# Mutating a minibinder against a Streptomyces DsbA family protein

Target, a DsbA family protein from Streptomyces: MSDSPTAGPVVLDVWCELECVDCHTALADLRALRARYGDRLDIRLRHFPLEKHRHAFAAAQAAEEALEQGQGWPYAEAVLARHTELAARGEPLLVEVARELRLDDEEFDTALIDGRHTLIVDADQAEGKAIGVTGTPTYVIDGERLDGGKSQEGLRERIEEIADRLLAGG

Starting binder: MRKKLRFMLFMKASKKLKKAIEVADDEEKARRLADEMLAALYEEFLKYFGEEEAEEMIEKQRKQVETVLKRRFGR

Here is the predicted structure of the unmutated complex.
Amino acid sequence: MSDSPTAGPVVLDVWCELECVDCHTALADLRALRARYGDRLDIRLRHFPLEKHRHAFAAAQAAEEALEQGQGWPYAEAVLARHTELAARGEPLLVEVARELRLDDEEFDTALIDGRHTLIVDADQAEGKAIGVTGTPTYVIDGERLDGGKSQEGLRERIEEIADRLLAGG
Amino acid sequence: MRKKLRFMLFMKASKKLKKAIEVADDEEKARRLADEMLAALYEEFLKYFGEEEAEEMIEKQRKQVETVLKRRFGR
Repeated sequence: MSDSPTAGPVVLDVWCELECVDCHTALADLRALRARYGDRLDIRLRHFPLEKHRHAFAAAQAAEEALEQGQGWPYAEAVLARHTELAARGEPLLVEVARELRLDDEEFDTALIDGRHTLIVDADQAEGKAIGVTGTPTYVIDGERLDGGKSQEGLRERIEEIADRLLAGG
Repeated sequence: MRKKLRFMLFMKASKKLKKAIEVADDEEKARRLADEMLAALYEEFLKYFGEEEAEEMIEKQRKQVETVLKRRFGR
């Protein structure tokens, strides 16, 4: 008989939007965190479309559809890698990435235009505003908010420090 | 025109559901208020669509409500 079950994974919420250069810069740290913790760290994409980025809302809808199809972070990362192209092209880029990942074409294309994921996008943004998110990326882990919009320096180390503490029992 | 109507109704539904969930201070109340709003939205969707499409639209919104509630009150 095994030991008693432990709590679920540590949650890292990342308020992000896909036209943002700083969110693109953050990908290296997110990959390192994923590699270090695996399933013990649940990195959740939380939407925060910035008004200054014309295609951010559409990209958030697209990322939610990709998540529903099992490819949320692969989709988000692919779009972020081409964020300047997203800014220039808009929805054609979002569709192109969906095709490259072989998402269901009809469901994806309809989701881009019918607004079906608006509740999640708006709820994420509202929660972000309520907890003091003013830019992207912004991380929250164990109730601690870490602002990555100006600089990523030291933030991964702080996240690791918190995650290690929680995984050690608290 | 039909896709435009779906967009407008999903935007309206999102605003109403978000408000219903936000006024609750616990999960049971949030779920009850969201369920009541979903029922009202279903009746509104039926004014514009057949039962199959209205049900499909409501199921998509119900799934999002579950995600929102999990993120707000779950772990």

Every structure and effect on binding described here comes from computation, not experiment.

## Round 1: phenylalanine 7 to leucine, lysine 18 to isoleucine

Q: How do these mutations in the binder's first helix fare?

A: They are predicted to destabilize the complex greatly, so the starting design remains the parent sequence. Phe7 lies against target Asp114 and Gly115, whereas Leu7 meets Ile113. Ile18 keeps Lys18's contact with target Asp122 and adds Leu119 and Ala123, but binder Arg6 loses its salt bridge to Asp114. Either mutation could be responsible.

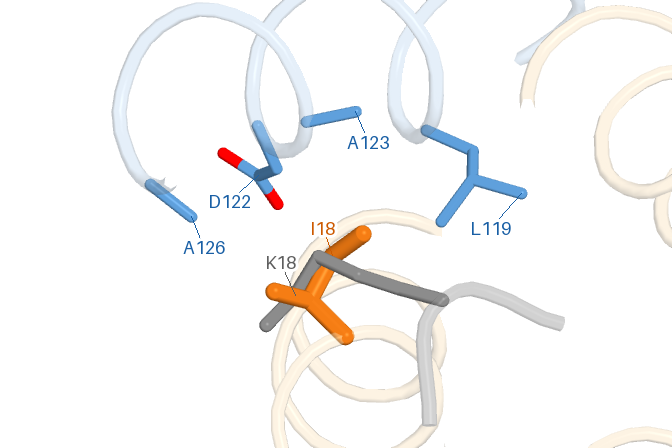
Lysine 18 to isoleucine near Leu119, Asp122 and Ala123, with the old side chain gray, the new one orange and target residues blue. Dashes in these pictures mark polar contacts in a single prediction; the discussion ignores those that don't recur across predictions.

## Round 2: phenylalanine 10 to threonine, glutamine 61 to tryptophan

Q: What if the first helix loses a ring and the third gains one?

A: The variant is far inferior by the score and is dropped. Phe10 covers target Asp114, Gly115 and Arg116; Thr10 reaches only Asp114, hydrogen bonding to its backbone. Trp61 touches Gly115 but loses Gln61's hydrogen bond to the Arg116 backbone. Both may fit this target loop less well.

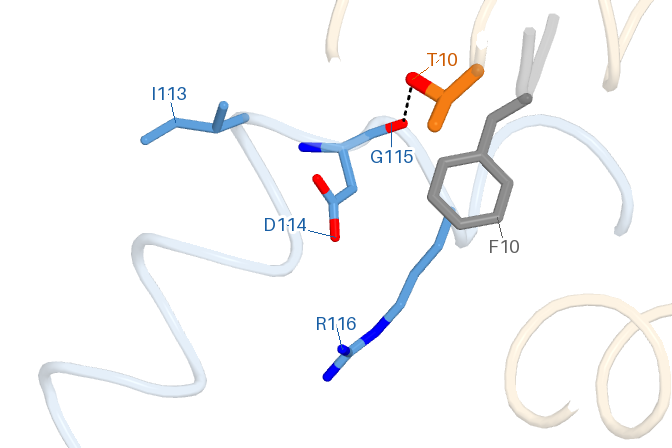
Phenylalanine 10 to threonine beside target Asp114, Gly115 and Arg116.

## Round 3: lysine 60 to arginine, lysine 63 to isoleucine

Q: Can these third-helix lysines be replaced?

A: The result is expected to be a much weaker binder and is discarded. Lys60 and Lys63 form salt bridges with target Glu107 and Glu68, respectively. Arg60 loses its bridge while staying near the like-charged target Arg116, and Ile63 makes no lasting contact. Lost charge pairing is a plausible cause.

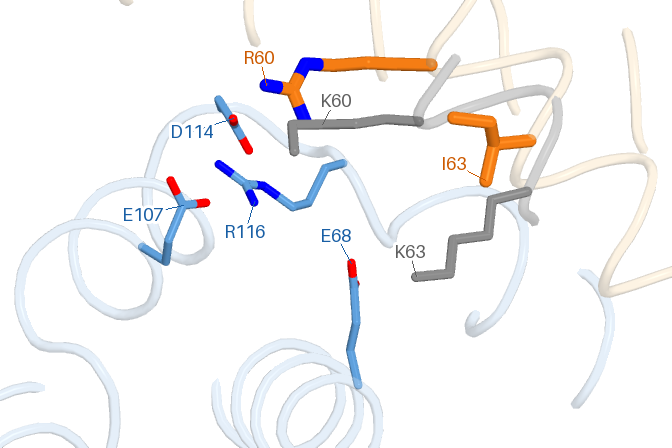
Lysine 60 to arginine and lysine 63 to isoleucine, with target Glu68, Glu107 and Arg116.

## Round 4: arginine 6 to tyrosine, methionine 11 to glutamine

Q: What do these first-helix mutations do?

A: A large destabilization is predicted, and the parent sequence stays. Tyr6 still touches target Asp114 but cannot form Arg6's salt bridge. Gln11 only grazes target Thr118, where Met11 rested. Binder Lys60 also loses its bridge to Glu107, so electrostatics may again matter.

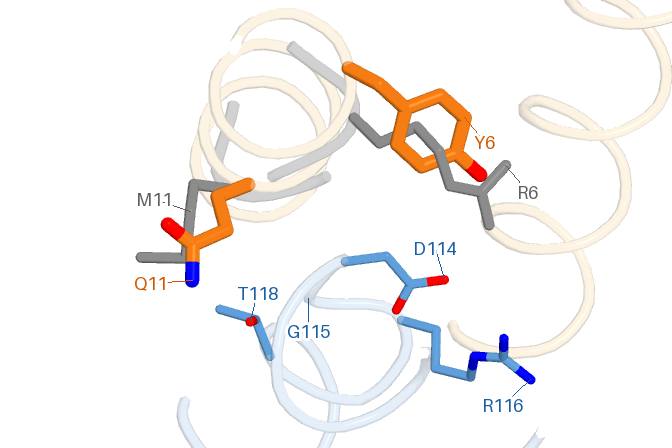
Arginine 6 to tyrosine and methionine 11 to glutamine, with target Asp114, Arg116 and Thr118.

## Round 5: phenylalanine 7 to leucine, serine 14 to threonine

Q: How does Leu7 fare with another first-helix partner?

A: By the score, this pair is far inferior and is rejected. Leu7 keeps target Asp114 but loses Gly115. Thr14, like Ser14, touches target Thr118 and Leu119, yet binder Leu17 loses Leu119 and Arg6 loses its salt bridge. Threonine's branch might crowd this spot, though Leu7 is equally suspect.

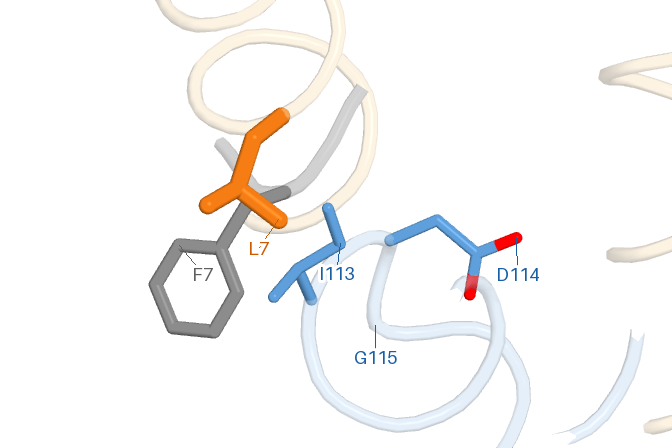
Phenylalanine 7 to leucine near target Ile113, Asp114 and Gly115.

## Round 6: phenylalanine 10 to glutamate, leucine 17 to isoleucine

Q: What about adding an acid and reshaping a leucine in the first helix?

A: Much weaker binding is expected, and neither mutation is kept. The variant cannot be placed reliably, so its contacts are unknown. Glutamate would replace Phe10's ring with a negative charge near target Asp114, and isoleucine might alter Leu17's fit against target Leu119.

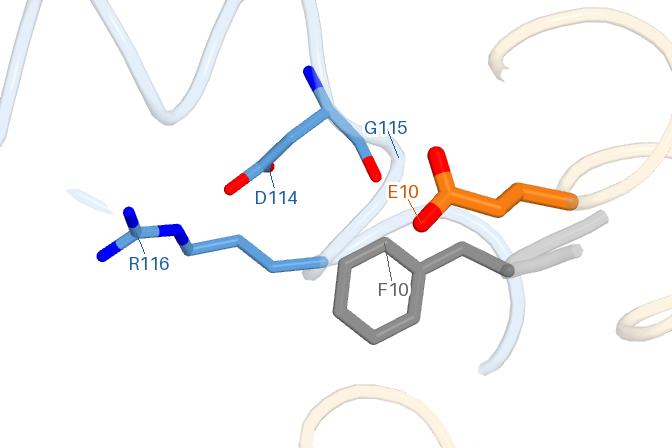
Phenylalanine 10 to glutamate, with target Asp114, Gly115 and Arg116.

## Round 7: serine 14 to valine, lysine 63 to leucine

Q: What if these polar binder residues become hydrophobic?

A: The pair is predicted to destabilize the complex severely and is set aside. With no dependable binding geometry, explanations are tentative. Valine, branched like threonine, may be too bulky beside target Thr118 and Leu119, and leucine cannot replace Lys63's salt bridge to target Glu68.

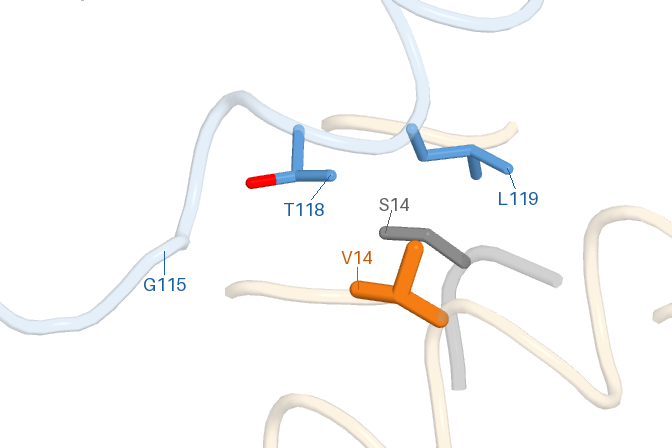
Serine 14 to valine near target Thr118 and Leu119.

## Round 8: valine 68 to isoleucine, arginine 71 to tryptophan

Q: How does extra bulk late in the third helix fare?

A: This variant is expected to bind far more weakly and is abandoned. Its placement is uncertain. In the parent sequence, Val68 nestles against target Leu119, Ile120 and Ala123, and Arg71 pairs with Asp124. Crowding or the lost charge could explain the decline.

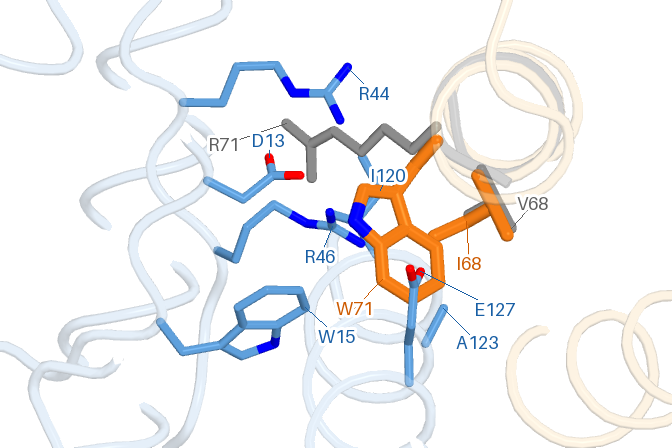
Valine 68 to isoleucine and arginine 71 to tryptophan, laid onto the earlier design's pose, with target Arg46, Ile120 and Ala123.

## Round 9: methionine 11 to threonine, serine 14 to alanine

Q: What do smaller side chains do midway along the first helix?

A: They are predicted to stabilize the complex, and both enter the parent sequence. Thr11 largely gives up Met11's contact with target Thr118, while Ala14 retains Ser14's contacts with Thr118 and Leu119. Alanine favors helices and may suit this partly nonpolar spot, but neither mutation is tested alone.

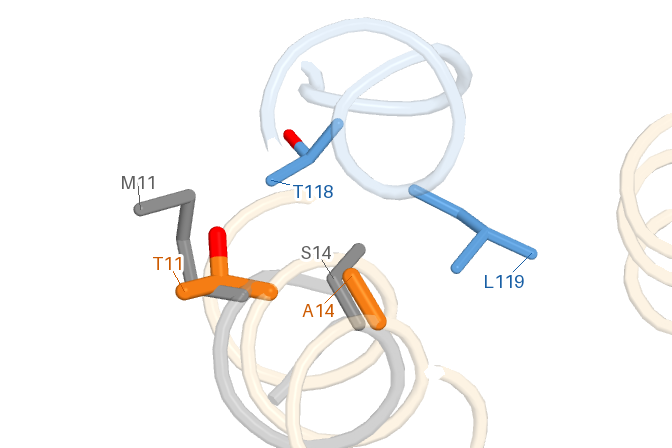
Methionine 11 to threonine and serine 14 to alanine, with target Thr118 and Leu119.

## Round 10: phenylalanine 7 to histidine, glutamine 64 to serine

Q: How do a polar ring in the first helix and a shorter residue in the third fare?

A: The variant is superior by the score and becomes the parent sequence. His7 keeps Phe7's contact and backbone hydrogen bond with target Asp114 but loses Gly115. Ser64 stays against target Leu119 and Ile120, giving up Gln64's hydrogen bonds to His117 and the nearby backbone. Binder Arg71 gains a salt bridge to Glu64, which may help, but the contacts do not fully explain the gain.

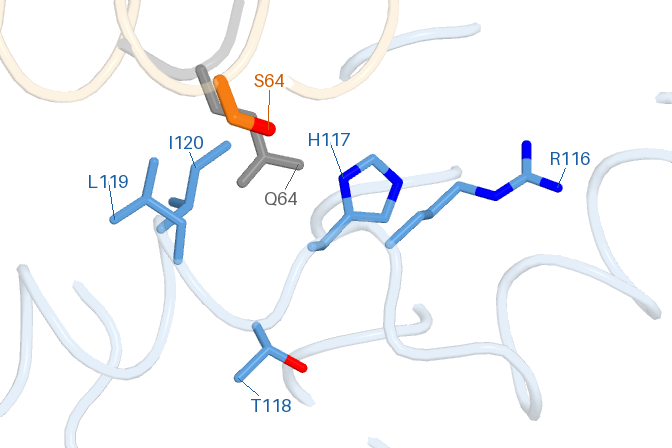
Glutamine 64 to serine near target His117, Leu119 and Ile120.

## Round 11: threonine 11 to glutamine, lysine 18 to leucine

Q: What effect does this first-helix pair have?

A: It scores about level with the parent sequence, which stays. Unlike Thr11, Gln11 hydrogen bonds to target Thr118. Leu18 touches target Asp122 and Ala123 just as Lys18 does, suggesting that charge is dispensable there.

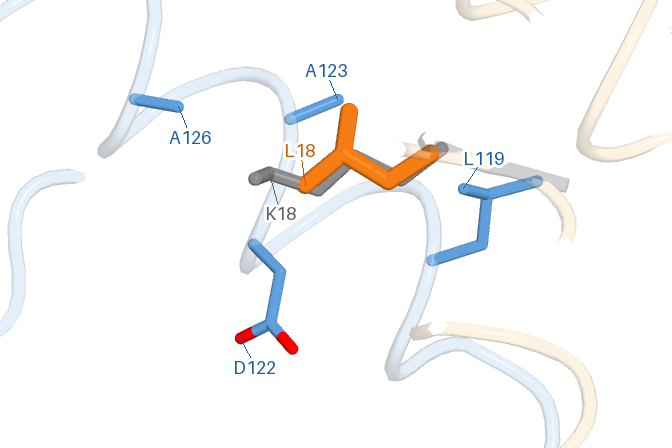
Lysine 18 to leucine beside target Asp122 and Ala123.

## Round 12: lysine 18 to arginine, arginine 71 to lysine

Q: What if these basic binder residues trade identities?

A: Predicted stability hardly changes, and the swap is not kept. Arg18 extends the first helix's reach to target Ala126. Lys71 keeps the salt bridge to target Asp124 but loses Glu64 and Arg44. The effects may be small or may cancel.

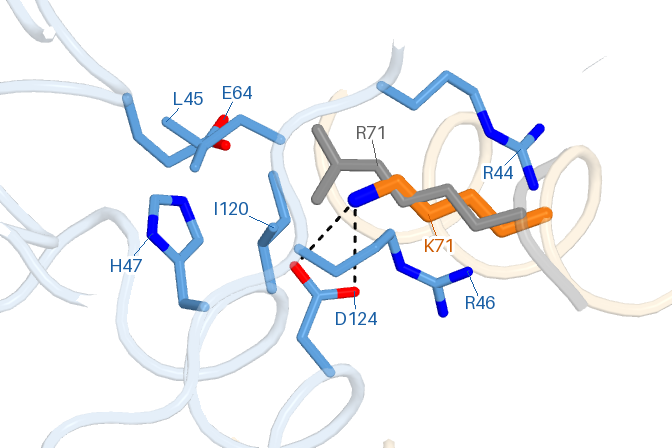
Arginine 71 to lysine among target Arg44, Arg46, Glu64 and Asp124.

## Round 13: threonine 11 to glutamine, glutamate 22 to glutamine

Q: How do these glutamines in the first helix fare?

A: Similar binding is expected, so the parent sequence stands. Gln11 again hydrogen bonds to target Thr118, while binder His7 loses its backbone bond to Asp114. Residue 22 only skims target Ala126 in either form and probably matters little.

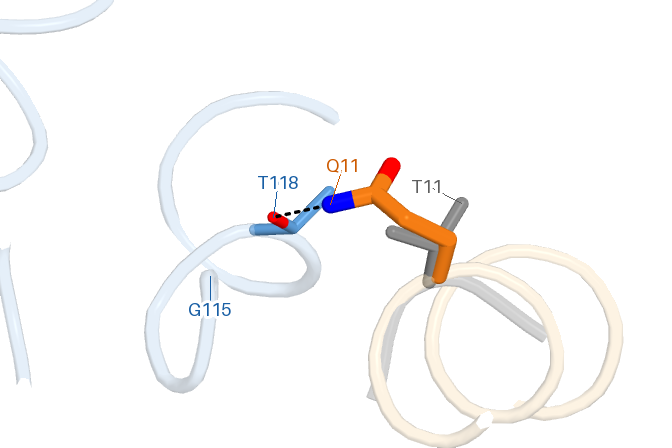
Threonine 11 to glutamine near target Gly115 and Thr118.

## Round 14: phenylalanine 10 to tyrosine, glutamate 22 to glutamine

Q: What does a hydroxyl on the binder's ring do alongside Gln22?

A: The score is essentially unchanged, and neither mutation is adopted. Tyr10 covers target Asp114, Gly115 and Arg116 as Phe10 does, suggesting that the ring is what counts. Gln22 remains peripheral.

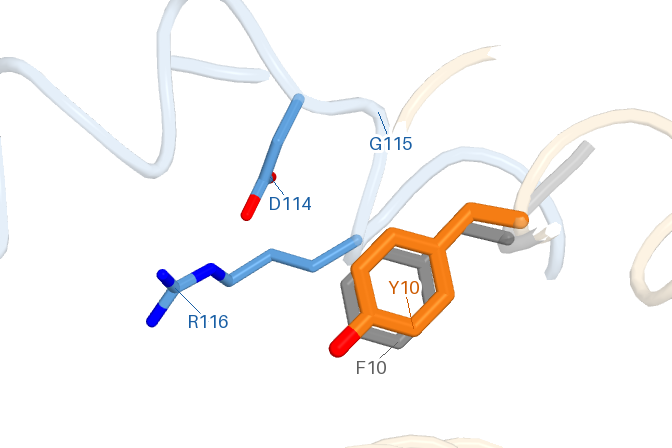
Phenylalanine 10 to tyrosine beside target Asp114, Gly115 and Arg116.

## Round 15: lysine 18 to leucine, isoleucine 21 to leucine

Q: What about leucines late in the first helix?

A: They are predicted to leave stability much as it was and are not retained. Leu18 preserves the contacts with target Asp122 and Ala123. Ile21 has no lasting contact and Leu21 merely brushes target Leu119, so the interface changes little.

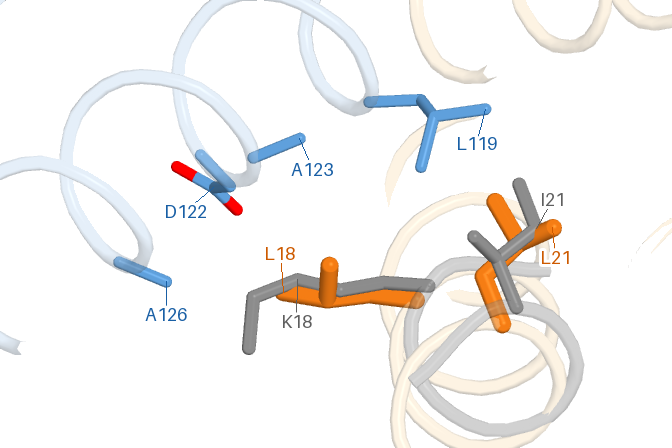
Lysine 18 to leucine and isoleucine 21 to leucine, with target Leu119, Asp122 and Ala123.

## Round 16: histidine 7 to tyrosine, arginine 71 to lysine

Q: How do these mutations in the first and third helices fare?

A: The variant is expected to bind about as well as the parent sequence, which is retained. Tyr7 touches target Asp114 and Gly115 but lacks His7's backbone hydrogen bond. Lys71 again keeps target Asp124 and loses Glu64, suggesting that the latter bridge is optional.

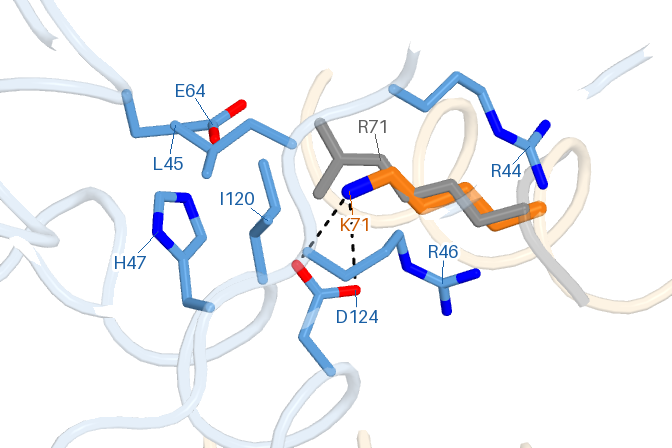
Arginine 71 to lysine with target Arg46, Glu64 and Asp124.

## What the target wants

The best design comes from round 10 and carries His7, Thr11, Ala14 and Ser64. It has a confidently modelled interface and is predicted to bind far more strongly than the starting design.

Final binder: MRKKLRHMLFTKAAKKLKKAIEVADDEEKARRLADEMLAALYEEFLKYFGEEEAEEMIEKQRKSVETVLKRRFGR

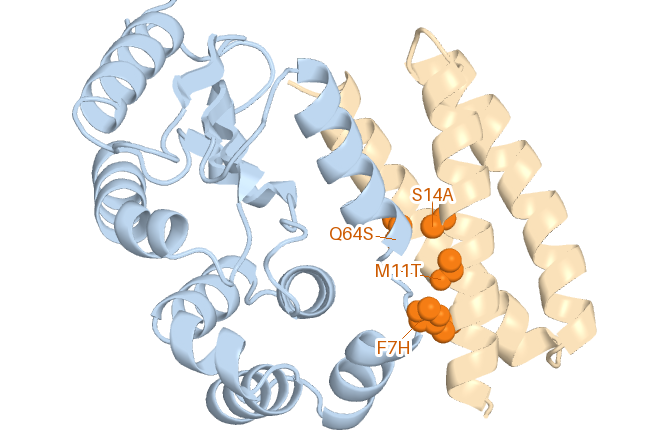
The final complex, with the target pale blue, the binder pale orange and side chains that differ from the start as orange spheres.

Because mutations come in pairs, individual preferences are inferences. The predictions favor rings at binder positions 7 and 10, along the target's Asp114 to Arg116 stretch. They favor small Ala14 and Ser64, together with Leu17 and Val68, around target Thr118, Leu119 and Ile120, and Gln61 hydrogen bonding to the Arg116 backbone.

Around that core, they favor positive charges facing target acids: Arg6 with Asp114, Lys60 with Glu107, Lys63 with Glu68, and arginine or lysine at 71 with Asp124. Binder positions 11, 18, 21 and 22 appear more tolerant.

The predictions argue against leucine at binder position 7, losing the ring at 10, branched side chains at 14, and removing the charges at 6, 63 or 71.